# Side-chain chemistry at a minibinder interface with lipoyl(octanoyl) transferase

The site on this lipoyl(octanoyl) transferase, from a bacterium of the FCB group, posed a mixed chemical problem. A strand offered backbone hydrogen bonds, while the surface around it interspersed hydrophobic side chains with positively charged ones. The starting design, an 81-residue minibinder, met it with two strands, a helix and nearby loops.

Target sequence: MKTKGISYYEIDRGGDITYHGPGQLVVYPILDLNNYYKDTHRYLRDLEESVILTLKELGINGHREEEYTGVWVGEEKICAIGIKVSRWITMHGIAFNINTDLNYFDKIIPCGIFHKGVTSIKKLTGIEADFDSIKLQFIKNFRILFNSK

Starting binder sequence: MPILPIFLKPEKKIVDGEEKLLAELSIDADEGAKPYRDPMIKQLADFQKENNAIFKFDGKVFETAEDAADALVAKADELQQ

The predicted pose of the binder on its target:
């Protein structure tokens, strides 16, 4: 089936979300973008914003990079994003490093031409974070962001 | 406008001498989840295949994405009562 104008949009998960393991919070928001906007790039940016807002509440300054997906703190990725959109229904989402074992990433070449590291809330604060608290903060920010559309 | 976030919290677990991810599921539904059953199954199946995973929800273990999704839908419907 040939698609022009991209009524069906897919981002390859294998490129950016390659590790799931203990200490991550994985979130798969299902929504029908027809109820919001028919723009998968905007959806990806709104996922990033939801994470950035959650980090800000913890005193952590997250940001985007032009050349890479995900949410970054300094030169290190804290949240990987991989989405698939089929008939405007979203699938997959984010892998947010809360208390993640970062040693696994030492064995995998980071994405991009220059080596960029990974980080977690635990690495940045020095304290094991409460998953339930981060989950609740994320969903609050996510719902607020999408209710304003 | 309904949004159905599925949360997965992975753990390492040994099952029959094989390392698997045991993904603890939760859902934050503000409306019923039944219309999203099929995409939910698809996503959980993708996670299962890519990570050699099984699921945990409400204290029970589910070995298939379909059974896990049905449990999540049932819980979301219960919470709407």
């Amino acid at each position: 089936m040939k698609t022009k104008g991209i009524s069906y949009y897919e981002i390859d998960r294998g490129g950016d979300i390659t590790y799931h393991g203990p200490g991550q919070l994985v979130v798969y928001p299902i929504l029908d973008l027809n109820n919001y906007y028919k723009d998968t790039h905007r959806y990806l940016r709104d996922l990033e914003e939801s994470v950035i807002l959650t980090l800000k509440e913890l005193g952590i300054n997250g940001h985007r990079e032009e050349e890479y997906t995900g949410v970054w703190v300094g030169e290190e990725k804290i949240c990987a994003i991989g989405i698939k959109v089929s008939r405007w229904i979203t699938m997959h989402g984010i892998a947010f490093n809360i208390n993640t074992d970062l040693n696994y990433f030492d064995k995998i070449i980071p994405c991009g031409i220059f080596h960029k590291g990974v980080t977690s809330i635990k690495k940045l604060t020095g304290i094991e974070a409460d998953f339930d608290s981060i989950k609740l903060q994320f969903i609050k920010n996510f719902r607020i962001l999408f209710n304003s559309k | 406008m309904p949004i159905l976030p599925i949360f997965l919290k992975p753990e390492k677990k040994i099952v029959d001498g094989e390392e698997k991810l045991l993904a603890e599921l939760s859902i934050d539904a503000d409306e019923g989840a039944k219309p999203y059953r099929d995409p939910m199954i698809k996503q959980l199946a993708d996670f299962q295949k890519e990570n050699n995973a099984i699921f945990k929800f409400d204290g029970k273990v589910f070995e298939t994405a379909e059974d896990a999704a049905d449990a999540l839908v049932a819980k979301a419907d219960e919470l709407q009562q």

All structures and outcomes here were computed, not measured in a laboratory. Each mutant was made from the best design so far, the incumbent, and compared with it.

## S26D

For S26D, predicted binding to the target was steady. In the binder's second strand, Ser26 had hydrogen-bonded to target Lys135, and aspartate formed a salt bridge instead. Binder Ile3 lost its backbone hydrogen bond to target Arg143. The charge pair brought no net benefit and was not kept.

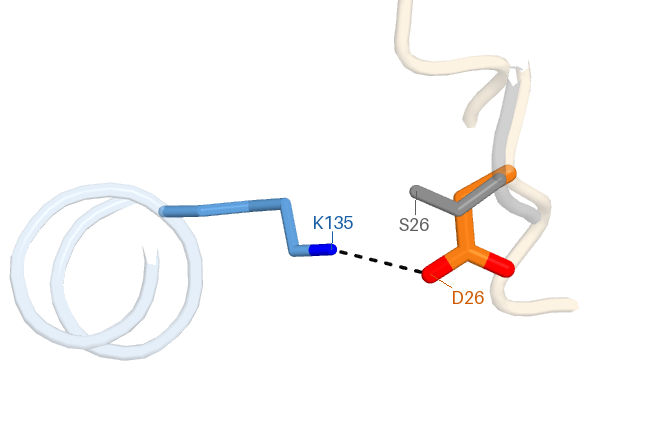
S26D beside target Lys135, with the old side chain in gray, the new one in orange and the target residue in blue. Dashes in these pictures mark polar contacts in a single prediction; the description keeps to bonds found in a majority of the models.

## E50Q

When E50Q was made, the binder was expected to bind about equally well. This helix position traded a salt bridge with target Arg13 for a hydrogen bond to the backbone of target Thr18, while the binder's first strand lost some contact. The charge appeared dispensable, but the incumbent stayed.

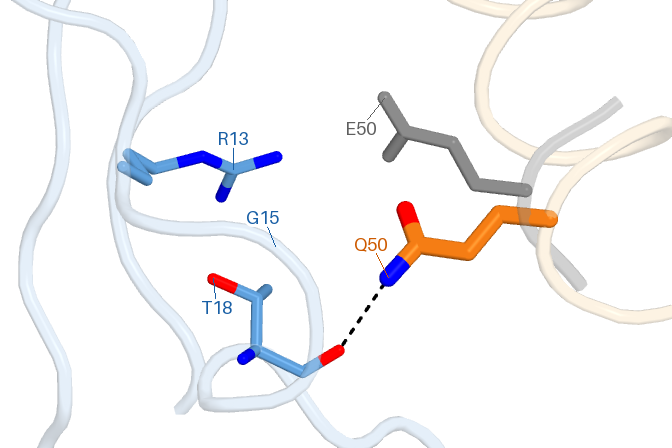
E50Q with target Arg13, Gly15 and Thr18.

## Q43Y

Relative to the incumbent, Q43Y made the modelled interaction far weaker and was discarded. Gln43, in the binder helix, had nestled among target Tyr28, Ile30, Met91 and His92, hydrogen-bonding to the His92 backbone. Tyrosine bonded to the backbones of target Thr90 and Met91 instead, and binder Asp46 also lost its bond to His92. The bulky ring probably disrupted this polar arrangement.

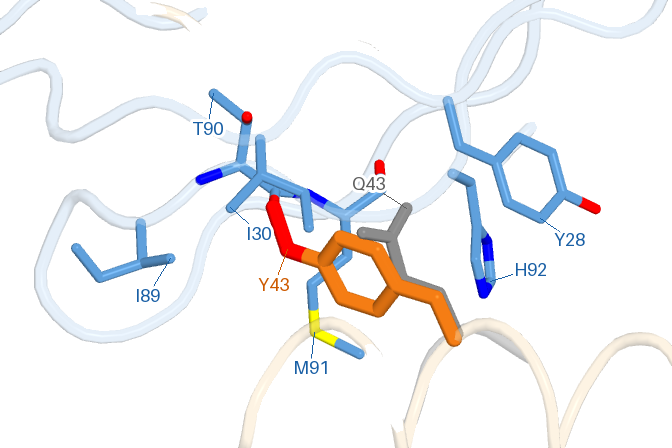
Q43Y among target Tyr28, Ile30, Thr90, Met91 and His92.

## I6T

For I6T, computed binding was essentially unchanged. In the binder's first strand, threonine preserved the backbone pairing with target Tyr28, while its side-chain contact moved from target Ile30 to Tyr28. Like isoleucine, threonine is β-branched and suits a strand, which may explain the tolerance. Ile6 was retained.

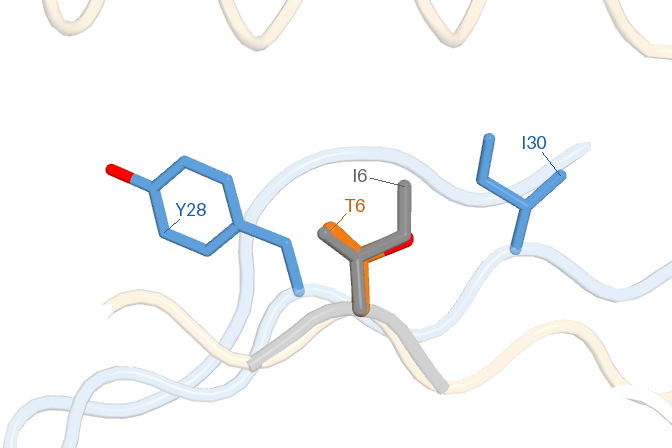
I6T beside target Tyr28 and Ile30.

## D46E

With D46E, the binder was predicted to bind about as well as before. Either acid reached from the helix to hydrogen-bond with target His92, so the extra methylene seemed to be accommodated without advantage. The mutation was not adopted.

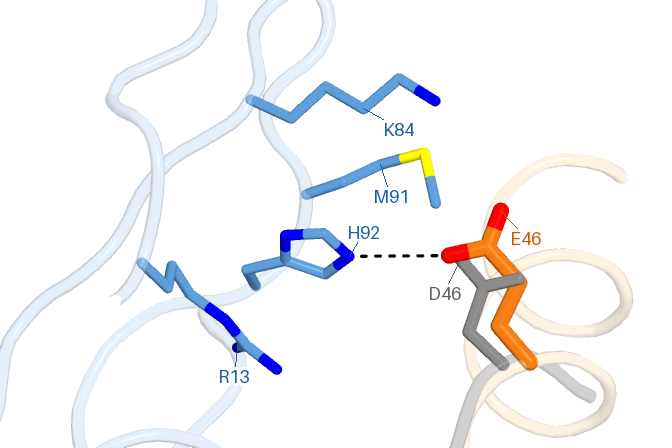
D46E with target Arg13, Lys84, Met91 and His92.

## M1G

Compared with the incumbent, M1G strengthened the predicted interaction and was carried forward. The binder's N-terminal methionine had rested against target Asn35 and Tyr36. Glycine gave up that packing but kept the backbone hydrogen bond to target Tyr36. Elsewhere, a like-charge approach between binder Lys42 and target Lys84 disappeared. A more flexible terminus may have helped, although the contacts did not clearly explain the gain.

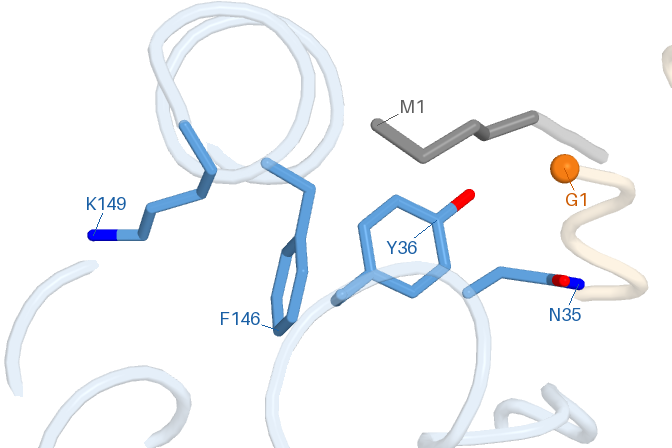
M1G near target Asn35, Tyr36, Phe146 and Lys149.

## P39I

For P39I, modelled binding held level with the new incumbent. Pro39, in the binder helix, had contacted target Ile89, and isoleucine reached target Ile30 as well. Binder Ile6 lost its own contact with Ile30, possibly cancelling the benefit. Proline stayed.

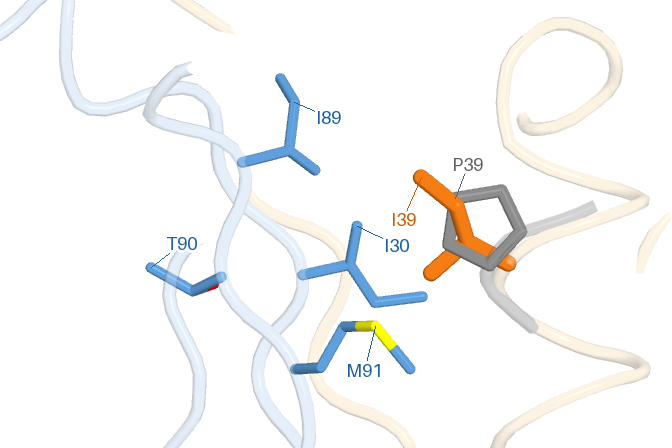
P39I with target Ile30, Ile89, Thr90 and Met91.

## F47Y

When F47Y was made, the binder was expected to bind worse. Phe47, in the helix, had leaned against target His20, whereas tyrosine lay against target Tyr28. Accommodating the added hydroxyl may have drawn the ring away from a more favorable position. The mutant was dropped.

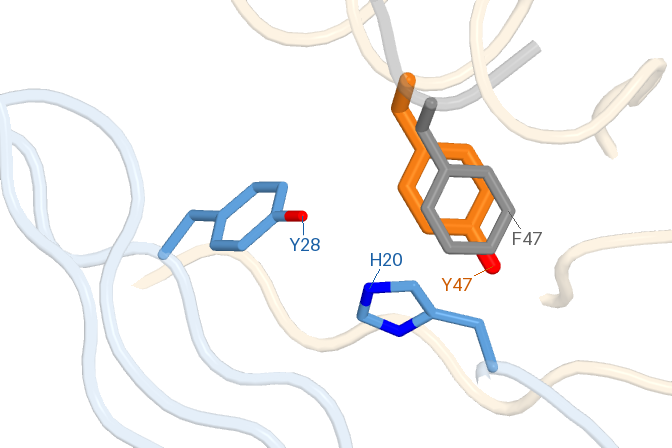
F47Y with target His20 and Tyr28.

## E11L

Relative to the incumbent, E11L made the computed interaction neither stronger nor weaker. Both side chains at this first-strand position only grazed target Pro22, apparently leaving leucine little surface to bury. Contacts shifted elsewhere without net effect, and Glu11 remained.

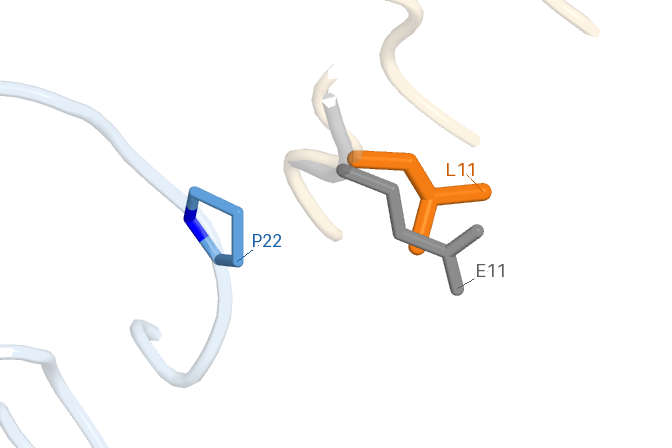
E11L near target Pro22.

## G1V

For G1V, predicted binding was lower, so glycine was kept. Valine restored the terminal packing against target Asn35 and Tyr36 but lost the backbone hydrogen bond to the latter. Methionine had made both kinds of contact and still trailed glycine, suggesting that side-chain bulk itself was unhelpful here.

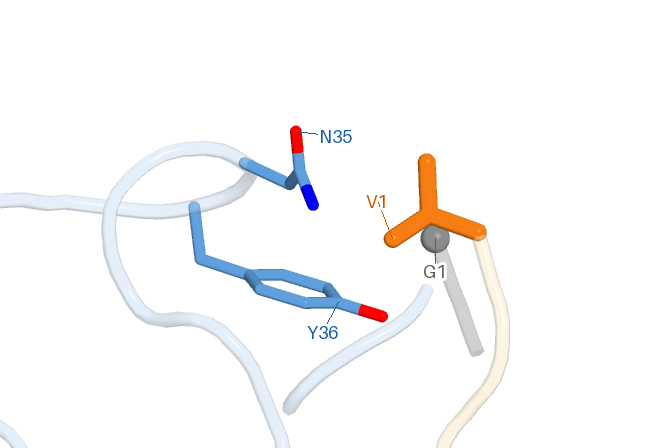
G1V beside target Asn35 and Tyr36.

## P2A

With P2A, the binder was modelled as binding about equally well. In the N-terminal loop, both proline and alanine made only glancing contact around target Ile30, Leu31 and Tyr36. The rigid ring seemed unnecessary, but removing it gained nothing and the incumbent stood.

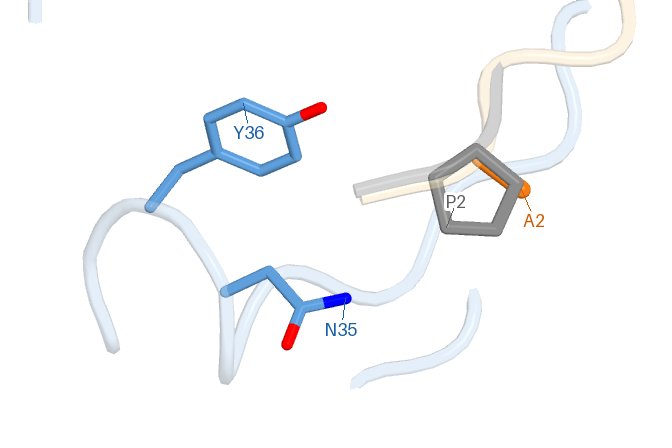
P2A near target Asn35 and Tyr36.

## I6K

Against the incumbent, I6K made the predicted interaction far weaker and was rejected. Ile6 had paired with the backbone of target Tyr28 and touched target Ile30. Lysine lost both contacts and met target Val27 and Ile139 instead, which binder Phe7 no longer reached. Since polar threonine had been tolerated, the long, charged side chain probably did its damage by disturbing the strand pairing.

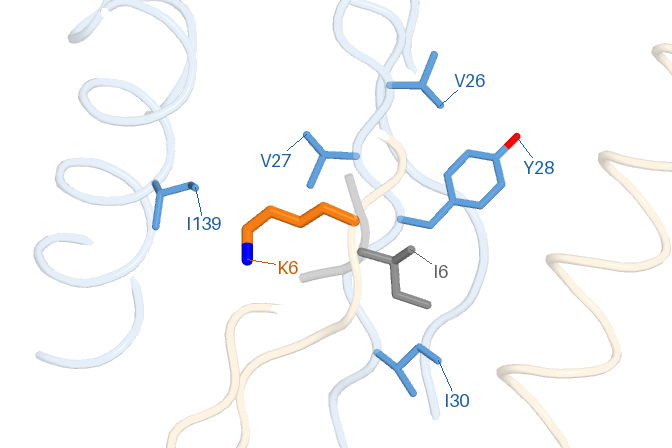
I6K among target Val26, Val27, Tyr28, Ile30 and Ile139.

## S26D in the Gly1 background

For S26D, now tested on the design carrying M1G, computed binding was again steady. A salt bridge once more replaced the hydrogen bond to target Lys135, this time with no losses elsewhere. The cost of desolvating the charges may have offset their attraction. Ser26 was retained.

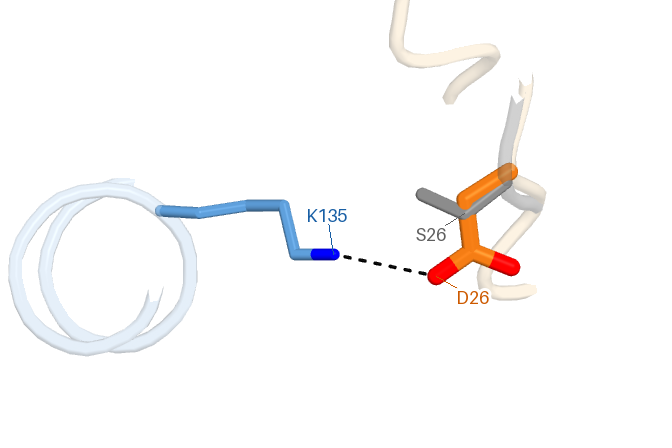
S26D beside target Lys135.

## D30L

When D30L was made, the binder was predicted to bind worse. Asp30, in a binder loop, had lain against target Arg143 and formed a salt bridge with it. Leucine scarcely reached the arginine, and binder Asp28 lost its backbone hydrogen bond to the same residue. Weakening this polar cluster was the likely cause, and the mutant was set aside.

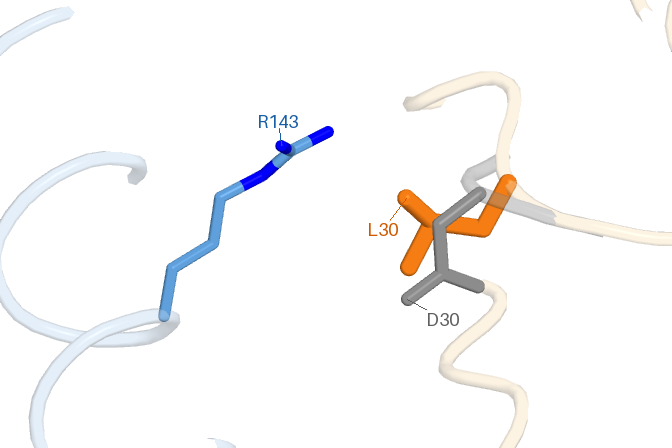
D30L beside target Arg143.

## P5L

Relative to the incumbent, P5L made the modelled interaction stronger and was carried forward. In the first strand, Pro5 had packed only against target Ile139, whereas leucine also reached target Pro29 and Phe142. Binder Ile3, Phe7 and Tyr36 gained contacts with target Arg143, Phe138 and Leu31, respectively, although binder Ile6 lost touch with target Ile30. Leucine probably filled the hydrophobic patch more fully and suited strand geometry better than proline.

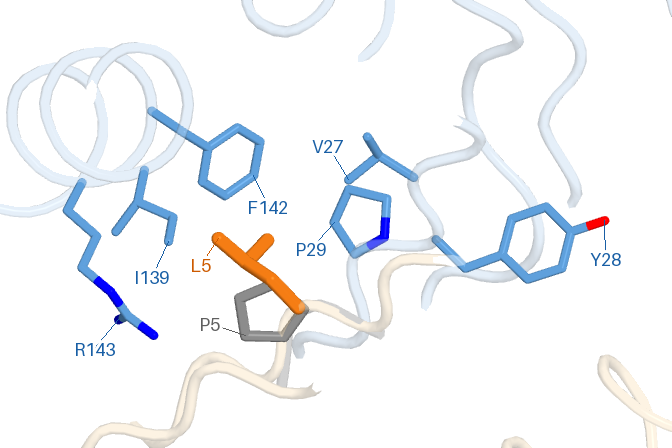
P5L with target residues including Pro29, Ile139 and Phe142.

## A29Q

For A29Q, predicted binding stayed about the same. Alanine and glutamine alike only brushed target Arg143 from the binder's second strand, so the added amide apparently found no partner on the target. The mutation was not kept.

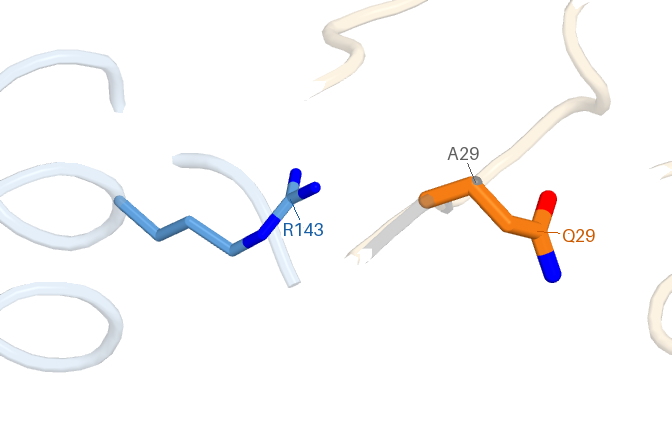
A29Q near target Arg143.

## K9R

With K9R, the binder was expected to bind about equally well. Both long, basic side chains lay against target Phe131 from the first strand, consistent with a conservative exchange. Lys9 remained.

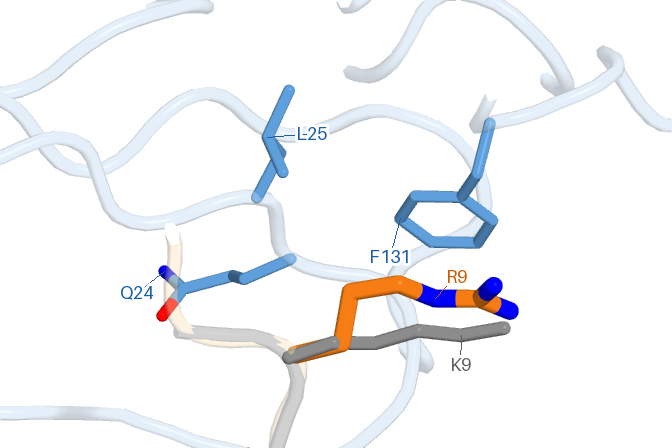
K9R with target Gln24, Leu25 and Phe131.

## M1G+P5L and what the predictions favored

The best design overall carried M1G+P5L. It was predicted to bind far better than the starting design, and its interface was modelled with confidence.

Final binder sequence: GPILLIFLKPEKKIVDGEEKLLAELSIDADEGAKPYRDPMIKQLADFQKENNAIFKFDGKVFETAEDAADALVAKADELQQ

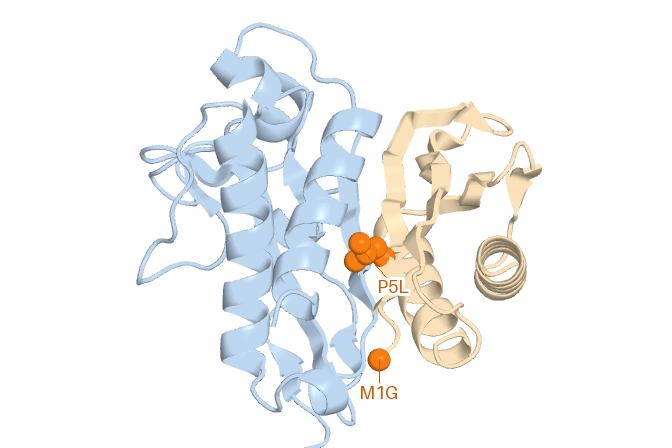
The final complex, with the target in pale blue, the binder in pale orange and the M1G+P5L positions as orange spheres.

The predictions favored a binder strand whose residues 4, 6 and 8 paired with the backbones of target Ile30, Tyr28 and Val26, with a β-branched residue at position 6. The alternating hydrophobic binder residues Ile3, Leu5 and Phe7 covered the target surface around Pro29, Phe138, Ile139 and Phe142, and glycine was preferred at the N-terminus.

Around this core, the models favored binder Asp30, alongside Asp28, facing target Arg143. In the binder helix, they preferred Gln43 at target His92, accompanied by either acid at position 46, and Phe47 against target His20.

The predictions argued against lysine at binder position 6 and tyrosine at 43 most strongly, and also against tyrosine at 47, leucine at 30, and methionine or valine at 1. A new salt bridge at position 26 and the changes at peripheral positions 2, 11 and 29 offered no computed advantage.